# Fitting an antibody to a patch of charges and aromatic rings

A surface that mixes acids, lysines and exposed phenylalanines poses an awkward problem: a binder must cover the greasy parts without stranding nearby charges away from water. Here that surface belongs to a DUF4351 domain-containing protein from Lysinibacillus sp. FSL H8-0500, and the binder is an antibody Fv.

Target sequence: MTLAEILRNEGREEGRQEGRQEGEMQALSRMTIIQLTQKFGELPEKLKHRISQANIEALNQIVSNIFTFSDLDEVKGYLFQ

Starting Fv: VH: QVQLVQSGAEVKKPGSSVKVSCKASGGNIRRDPVSWVRQAPGQGLEWMGWIKSINRSTNYAQKFQGRVIITADESSNTAYMELNSLKSEDTAVYYCAKVEDRSGSYGGSTSRNGFGIWGQGTMVTVSS VL: DIVLTQTPLSLPVSLGDQASISCRSSQSLDDEDGTPVLHWYLQKPGQSPKLLIYKVSNRASGVPDRFSGSGSGTDFTLKISRVEAEDLGVYFCSQVDYSFRRTFGAGTKLELK

A model of the two together, with the target as the first chain:
Amino acid sequence: MTLAEILRNEGREEGRQEGRQEGEMQALSRMTIIQLTQKFGELPEKLKHRISQANIEALNQIVSNIFTFSDLDEVKGYLFQ
Amino acid sequence: QVQLVQSGAEVKKPGSSVKVSCKASGGNIRRDPVSWVRQAPGQGLEWMGWIKSINRSTNYAQKFQGRVIITADESSNTAYMELNSLKSEDTAVYYCAKVEDRSGSYGGSTSRNGFGIWGQGTMVTVSS
Amino acid sequence: DIVLTQTPLSLPVSLGDQASISCRSSQSLDDEDGTPVLHWYLQKPGQSPKLLIYKVSNRASGVPDRFSGSGSGTDFTLKISRVEAEDLGVYFCSQVDYSFRRTFGAGTKLELK
């Protein structure tokens, strides 16, 4: 295997890994919005946008605690510091 | 409409502990945090912490971390505040307080509202 | 912690005067929706505090329309258009963060001259 082939293989694998991570984040944020909509009804657009930008830790915390939430202020607590 | 009734006044020695109760009636305390707020004589209001009894989560003000324990008993609809290692500076009226009840459904933004419901206060005097 | 600074600490008035109380925060209280979470309480002697104004400008149930609140960011004001005897007492501002932690101003005592 030549140096050029090694570098091309590293670039392809890096691209696949980044695409997989982005896809997982998009799926988690979409599922989070679905779950919150089921519980609270239609969400404000600003809140949906913020959820779409949230990191995986914040999204996992929201999903893990959703059954104990009383209102959207508690959801905002995981998105804003 | 929820009402909060607190236990009676207490006189304590330095180094001891006090546990004040706050019983709710006309609703339950399961989903809304119950906060504790104290007021030393002639002084302002000082938030101590809250408990959300549905999942027993708590949050304490840094000043009281390690000395305050806030608990709840859902079966008696009662919250408790215990303050340990009492000093004369802990002489104060201790209040429980919460936001008003939710308006019929989940999804209202009421958790960051003001305290519309207060207990009558419990005087705790720490003296030797 | 967010610090709330009230001015004045003592406000002598005559009945019928207009009164104005300031509350300034050490950092912005704006919500993501642009609605600040700043509340006002009145405490009369020997009583528990009572909620007067919530979220800057909303009067609590039973609060007369002579009370009004305004402000945004770090600067908030409570106004009483015509002070009555029942309005005397100590006024506190308070804020609530996203962890539902609360802090209070030191209070403003509204008293007769």

Every structure and every effect on binding is computed, not measured. Numbering is sequential along each chain. Binder residues carry VH or VL, and the others belong to the target.

At the start, CDR-H2 meets T68 and E74, CDR-H3 runs along S70, D71 and D73, and the VL loops reach K76 and F80. Each mutant is compared with its parent, the best design so far.

## VH R112->T and VL Y98->P

Is this pair a gain in affinity? No, predicted affinity falls, and the parent stays. VH R112 lies against D73 and makes a backbone hydrogen bond to it, while VL Y98 covers K76, G77 and F80. The mutant cannot be placed reliably. Both replacements are smaller, and proline may also distort CDR-L3.

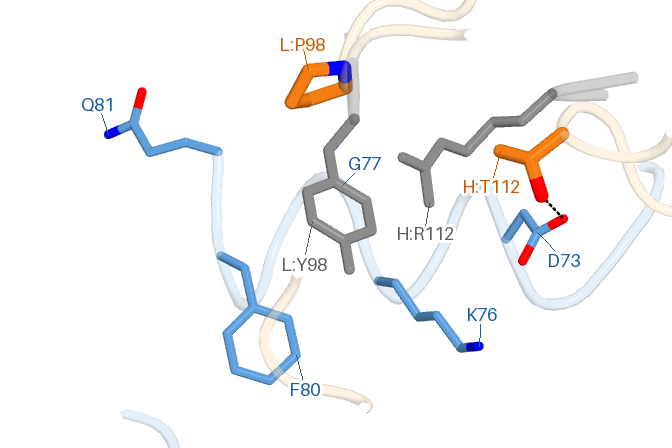
VL Y98->P and VH R112->T near target D73, K76, G77 and F80, with old side chains gray, new ones orange and target residues blue. Here and below, any dashes link polar atoms that lie close in one sampled model; the description keeps to bonds found in a majority of the models.

## VH G108->E and VL E32->Y

How would binding shift with these mutations? It is predicted to strengthen, and this mutant becomes the parent. VL E32 rests on F80, whereas VL Y32 spans F80 and K46, plausibly because a ring suits both phenylalanine and lysine's hydrocarbon stem. VH 108 stays at the fringe near D71. Elsewhere, VH Y106 gains hydrogen bonds to K39 and the F69 backbone, and VL D31 approaches the like-charged D73. The contacts point toward the new tyrosine, but neither mutation is tested alone.

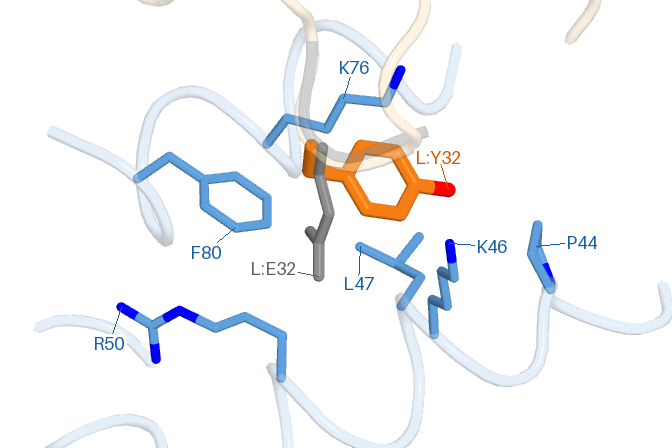
VL E32->Y near target K46, L47, K76 and F80.

## VH N55->T and VL Y98->E

Is binding better after these mutations? No, it is predicted to be far worse, and both are dropped. In the parent, VH N55 hydrogen-bonds to T68 and VL Y98 lies over K76 and F80. No dependable structure emerges for the mutant. Threonine may miss the hydrogen bond, and glutamate probably covers F80 poorly.

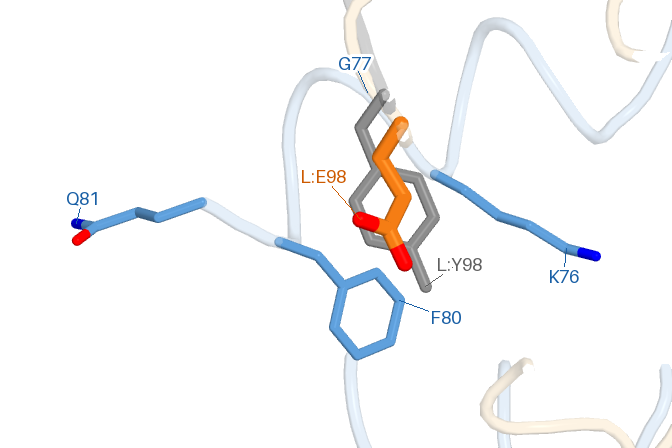
VL Y98->E near target K76, G77 and F80.

## VH S111->V and VL D33->T

Would this mutant bind better or worse than the parent? Far worse, by prediction, so the parent stands. VH S111 hydrogen-bonds to D71 through its side chain and to D71 and D73 through its backbone, while VL D33 only grazes K46. The new arrangement is uncertain, but valine has no hydroxyl for D71 and may crowd the backbone bonds.

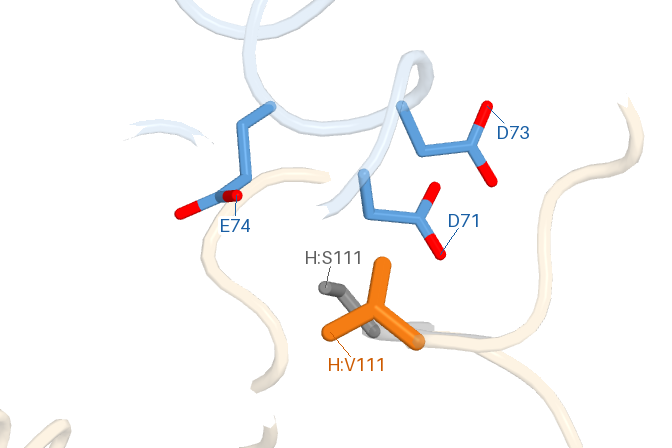
VH S111->V near target D71, D73 and E74.

## VL Y32->F and VL D33->G

Do these mutations raise affinity? No, they reduce modelled affinity and are discarded. Without its hydroxyl, the VL 32 ring moves from K46 and F80 to R50 and K76, while VL 33 remains marginal. Hydrogen bonds from VH R31 and VH Y106 vanish, though VH S109 gains one to D73. Either the missing hydroxyl or glycine's flexibility could drive this rearrangement.

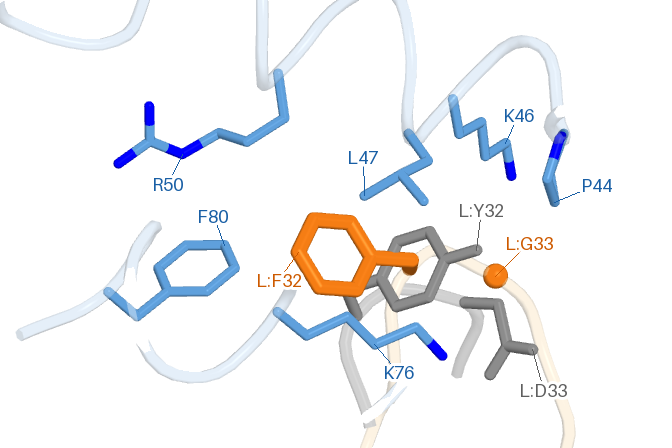
VL Y32->F and VL D33->G near target K46, R50, K76 and F80.

## VH Y106->G and VH T110->D

How would binding respond to this pair? It is expected to weaken sharply, and the parent is kept. VH Y106 sits against K39 and F40 and hydrogen-bonds to K39 and F69, while the VH T110 backbone bonds to D71. The mutant's position is unresolved. Glycine removes the whole ring, and aspartate may repel D71.

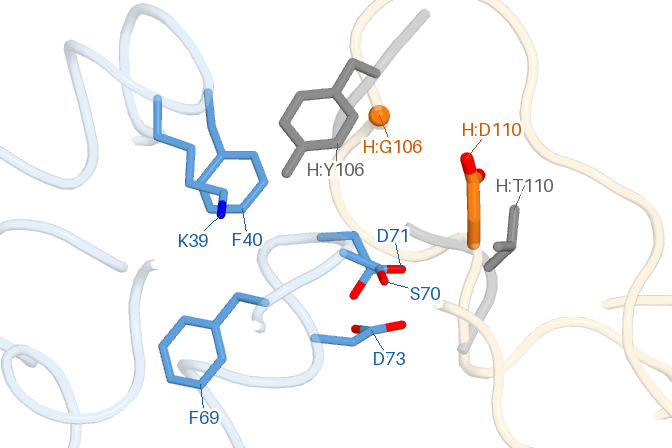
VH Y106->G and VH T110->D near target K39, F40, F69 and D71.

## VL D31->Y and VL Y98->H

Is binding better after this pair, or not? Not better: the prediction is much worse, and neither is retained. VL D31 forms a salt bridge with K76 despite lying near D73, and VL Y98 covers K76 and F80. The mutant yields no trustworthy complex, but tyrosine cannot keep the salt bridge, and histidine offers a smaller, more polar ring.

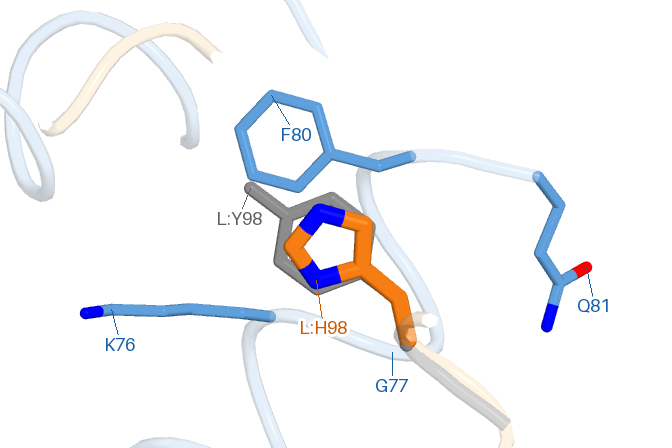
VL Y98->H near target K76, G77 and F80.

## VH I54->T and VL D97->E

Would this mutant bind more or less tightly than the parent? Less tightly, as computed, so it is set aside. VH I54 presses against T68, which the shorter threonine hardly reaches. Neither acid at VL 97 holds a steady contact. Lost nonpolar contact is a plausible cause, although VH Y106 also loses its hydrogen bonds.

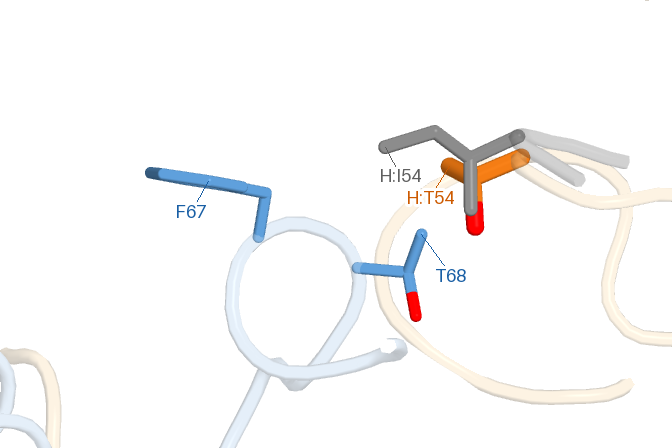
VH I54->T near target F67 and T68.

## VH Y106->W and VL Y32->W

Are these gain-of-affinity mutations? No, predicted affinity drops, and both tyrosines stay. VH W106 keeps contact with K39 and F40 and adds S70, but loses the hydrogen bonds to K39 and F69. VL W32 keeps K46 and F80 and adds R50. The wider contact evidently does not pay, perhaps because of the lost bonds or a poorer fit.

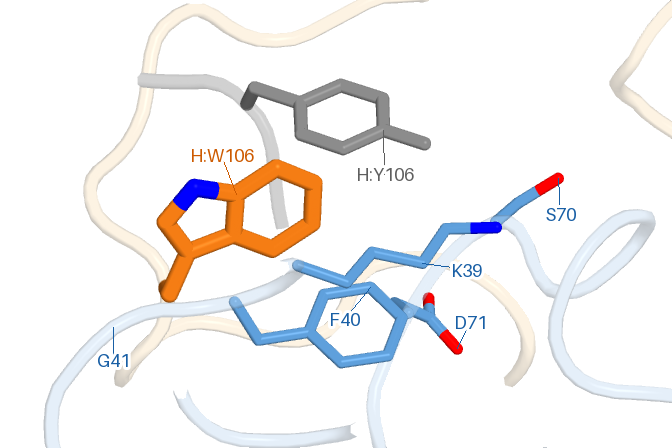
VH Y106->W near target K39, F40 and S70, with the old binder laid onto the new pose.

## VH S109->D and VL F100->V

How would binding shift if the Fv took on these mutations? It is predicted to weaken greatly, leaving the parent in place. VH S109 skirts D71, L72 and D73, while VL F100 leans on D73 and E74. No convincing bound structure appears. An added acid may be repelled by the target's aspartates, and valine lacks phenylalanine's reach.

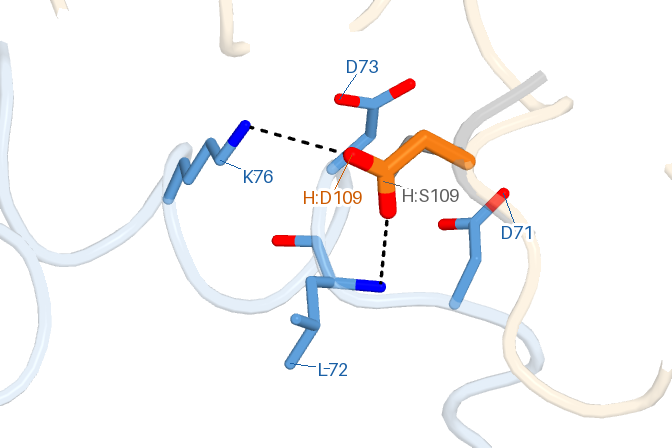
VH S109->D near target D71, L72 and D73.

## VH R31->W and VH D101->R

Is binding better after these mutations, or not? Better, yes, in the prediction, and this is the new parent. VH R31 sits near the like-charged K39. Tryptophan removes that pairing, keeps the backbone hydrogen bond to S70 and spreads over F67, T68 and F69. VH D101 has no steady contact, whereas arginine forms a salt bridge with D71.

Either mutation could contribute. VL Y32 also reaches L47, while VH Y106 loses its hydrogen bonds, which suggests they are dispensable here.

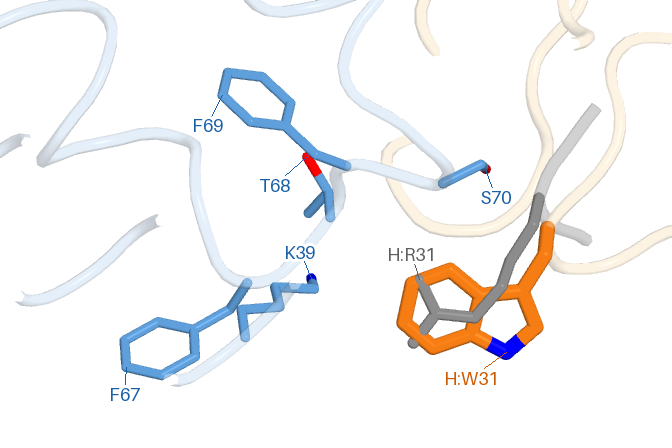
VH R31->W near target K39, F67, T68, F69 and S70.

## VH S109->G and VL Y32->R

Would this mutant bind better or worse than its parent? Much worse, as modelled, and it is not carried forward. VL Y32 nestles among K46, L47, K76 and F80. Arginine retains only F80 and brings positive charge near R50, so repulsion is a likely factor. Glycine at VH 109 loosens contact with D73, and the K76 salt bridge passes from VL D31 to VL D33.

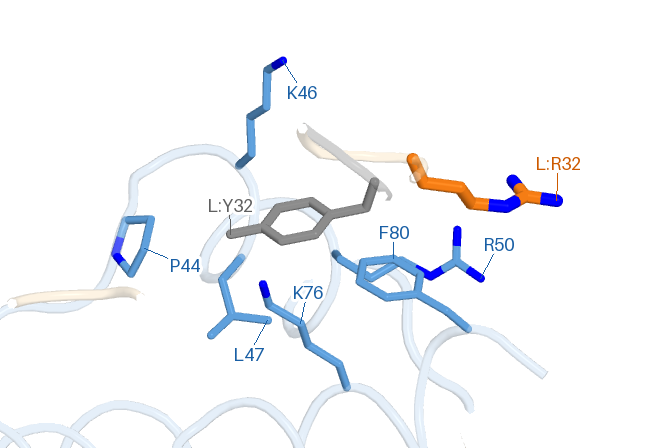
VL Y32->R near target K46, L47, R50, K76 and F80.

## VH E108->L and VH N113->S

Does this pair bring a gain in affinity? Yes, predicted affinity improves, and the mutant becomes the parent. VH E108 merely brushes D71. Leucine settles against F40 and L72, and its backbone hydrogen-bonds to that of L72. VH 113 has no steady contact before or after. Trading an acid for a hydrophobic fit is the likelier explanation, though the serine could help shape the loop.

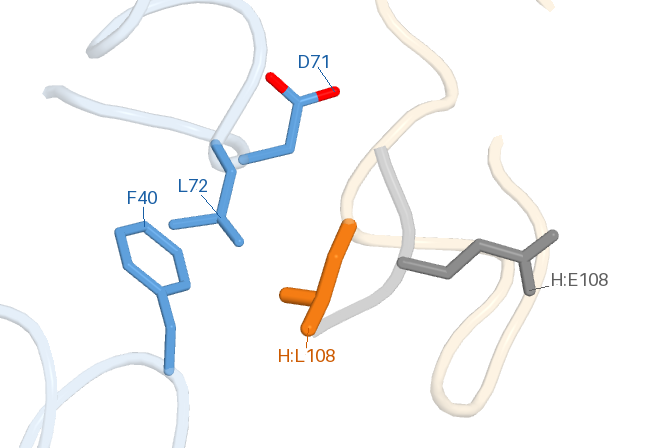
VH E108->L near target F40, D71 and L72.

## VH D32->Y and VL F100->H

Which way would these mutations move binding? It is expected to weaken, so the parent remains. VH Y32 makes fuller contact with S70 than the aspartate does. VL H100 stays against D73 and E74 and adds a hydrogen bond to the D73 backbone. However, VH R101 loses its salt bridge with D71 and VH W31 leaves F69, which may outweigh the local gains.

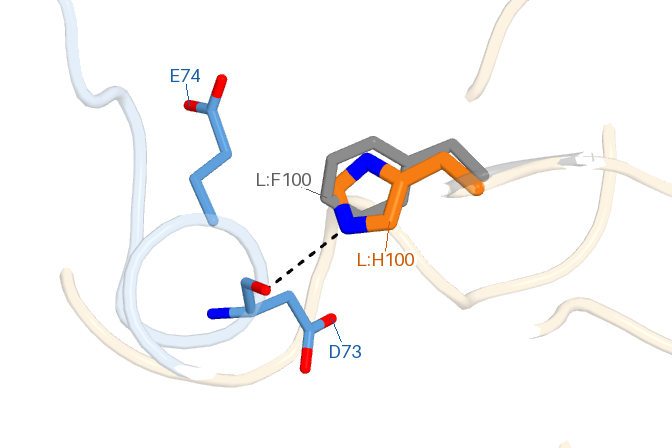
VL F100->H near target D73 and E74.

## VH G107->N and VH S109->Q

Is binding better after this pair? It is predicted to be about the same, and the parent is kept. VH 107 stays peripheral near D71. VH Q109 reaches farther than serine, lying against D73 and hydrogen-bonding to K76. The contacts do not explain why this brings no gain.

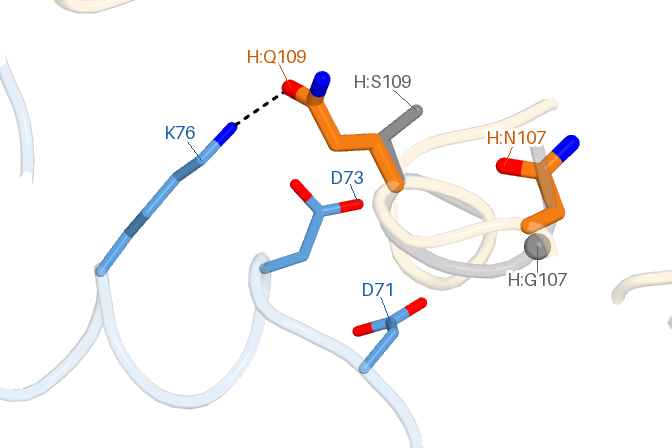
VH S109->Q and VH G107->N near target D71, D73 and K76.

## The resulting Fv and what the target wants

The best design carries VH R31->W, VH D101->R, VH G108->L (by way of glutamate), VH N113->S and VL E32->Y. It is predicted to bind far better than the start, with a confidently modelled interface.

Final Fv: VH: QVQLVQSGAEVKKPGSSVKVSCKASGGNIRWDPVSWVRQAPGQGLEWMGWIKSINRSTNYAQKFQGRVIITADESSNTAYMELNSLKSEDTAVYYCAKVERRSGSYGLSTSRSGFGIWGQGTMVTVSS VL: DIVLTQTPLSLPVSLGDQASISCRSSQSLDDYDGTPVLHWYLQKPGQSPKLLIYKVSNRASGVPDRFSGSGSGTDFTLKISRVEAEDLGVYFCSQVDYSFRRTFGAGTKLELK

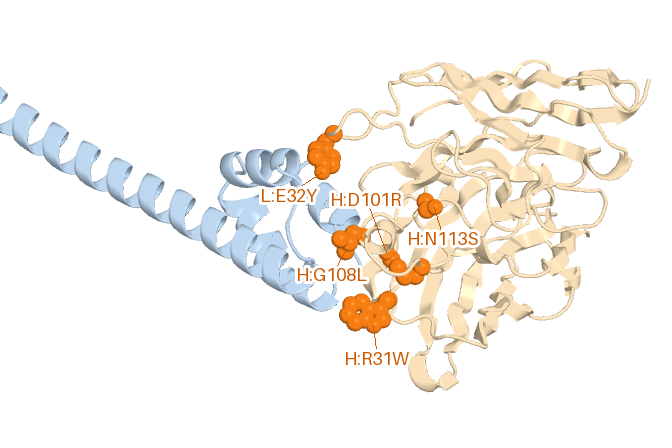
The whole final complex, with the target pale blue, the binder pale orange and side chains that differ from the start as orange spheres.

The predictions favor a polar center flanked by nonpolar contacts, although paired mutations leave each position's share uncertain. At the center, D71 takes a positive charge from VH R101 and a small hydroxyl from VH S111, while the backbone of VH 110 to 112 bonds to D71 and D73. Nearby, VH K52 pairs with E74 and VL D31 with K76.

Around this center, they favor a large ring at VH 31 over T68 and F69, a hydrophobic side chain at VH 108 against F40 and L72, and nonpolar VH I54 with hydrogen-bonding VH N55 at T68. Tyrosines suit VL 32 and VL 98 around K76 and F80, and phenylalanine suits VL 100.

Designs fare worse in the predictions when they add acids at VH 109 or 110, put positive charge near R50, or shrink the CDR-L3 rings. Even swapping one aromatic for another deserves caution, since a new local contact can come with losses elsewhere.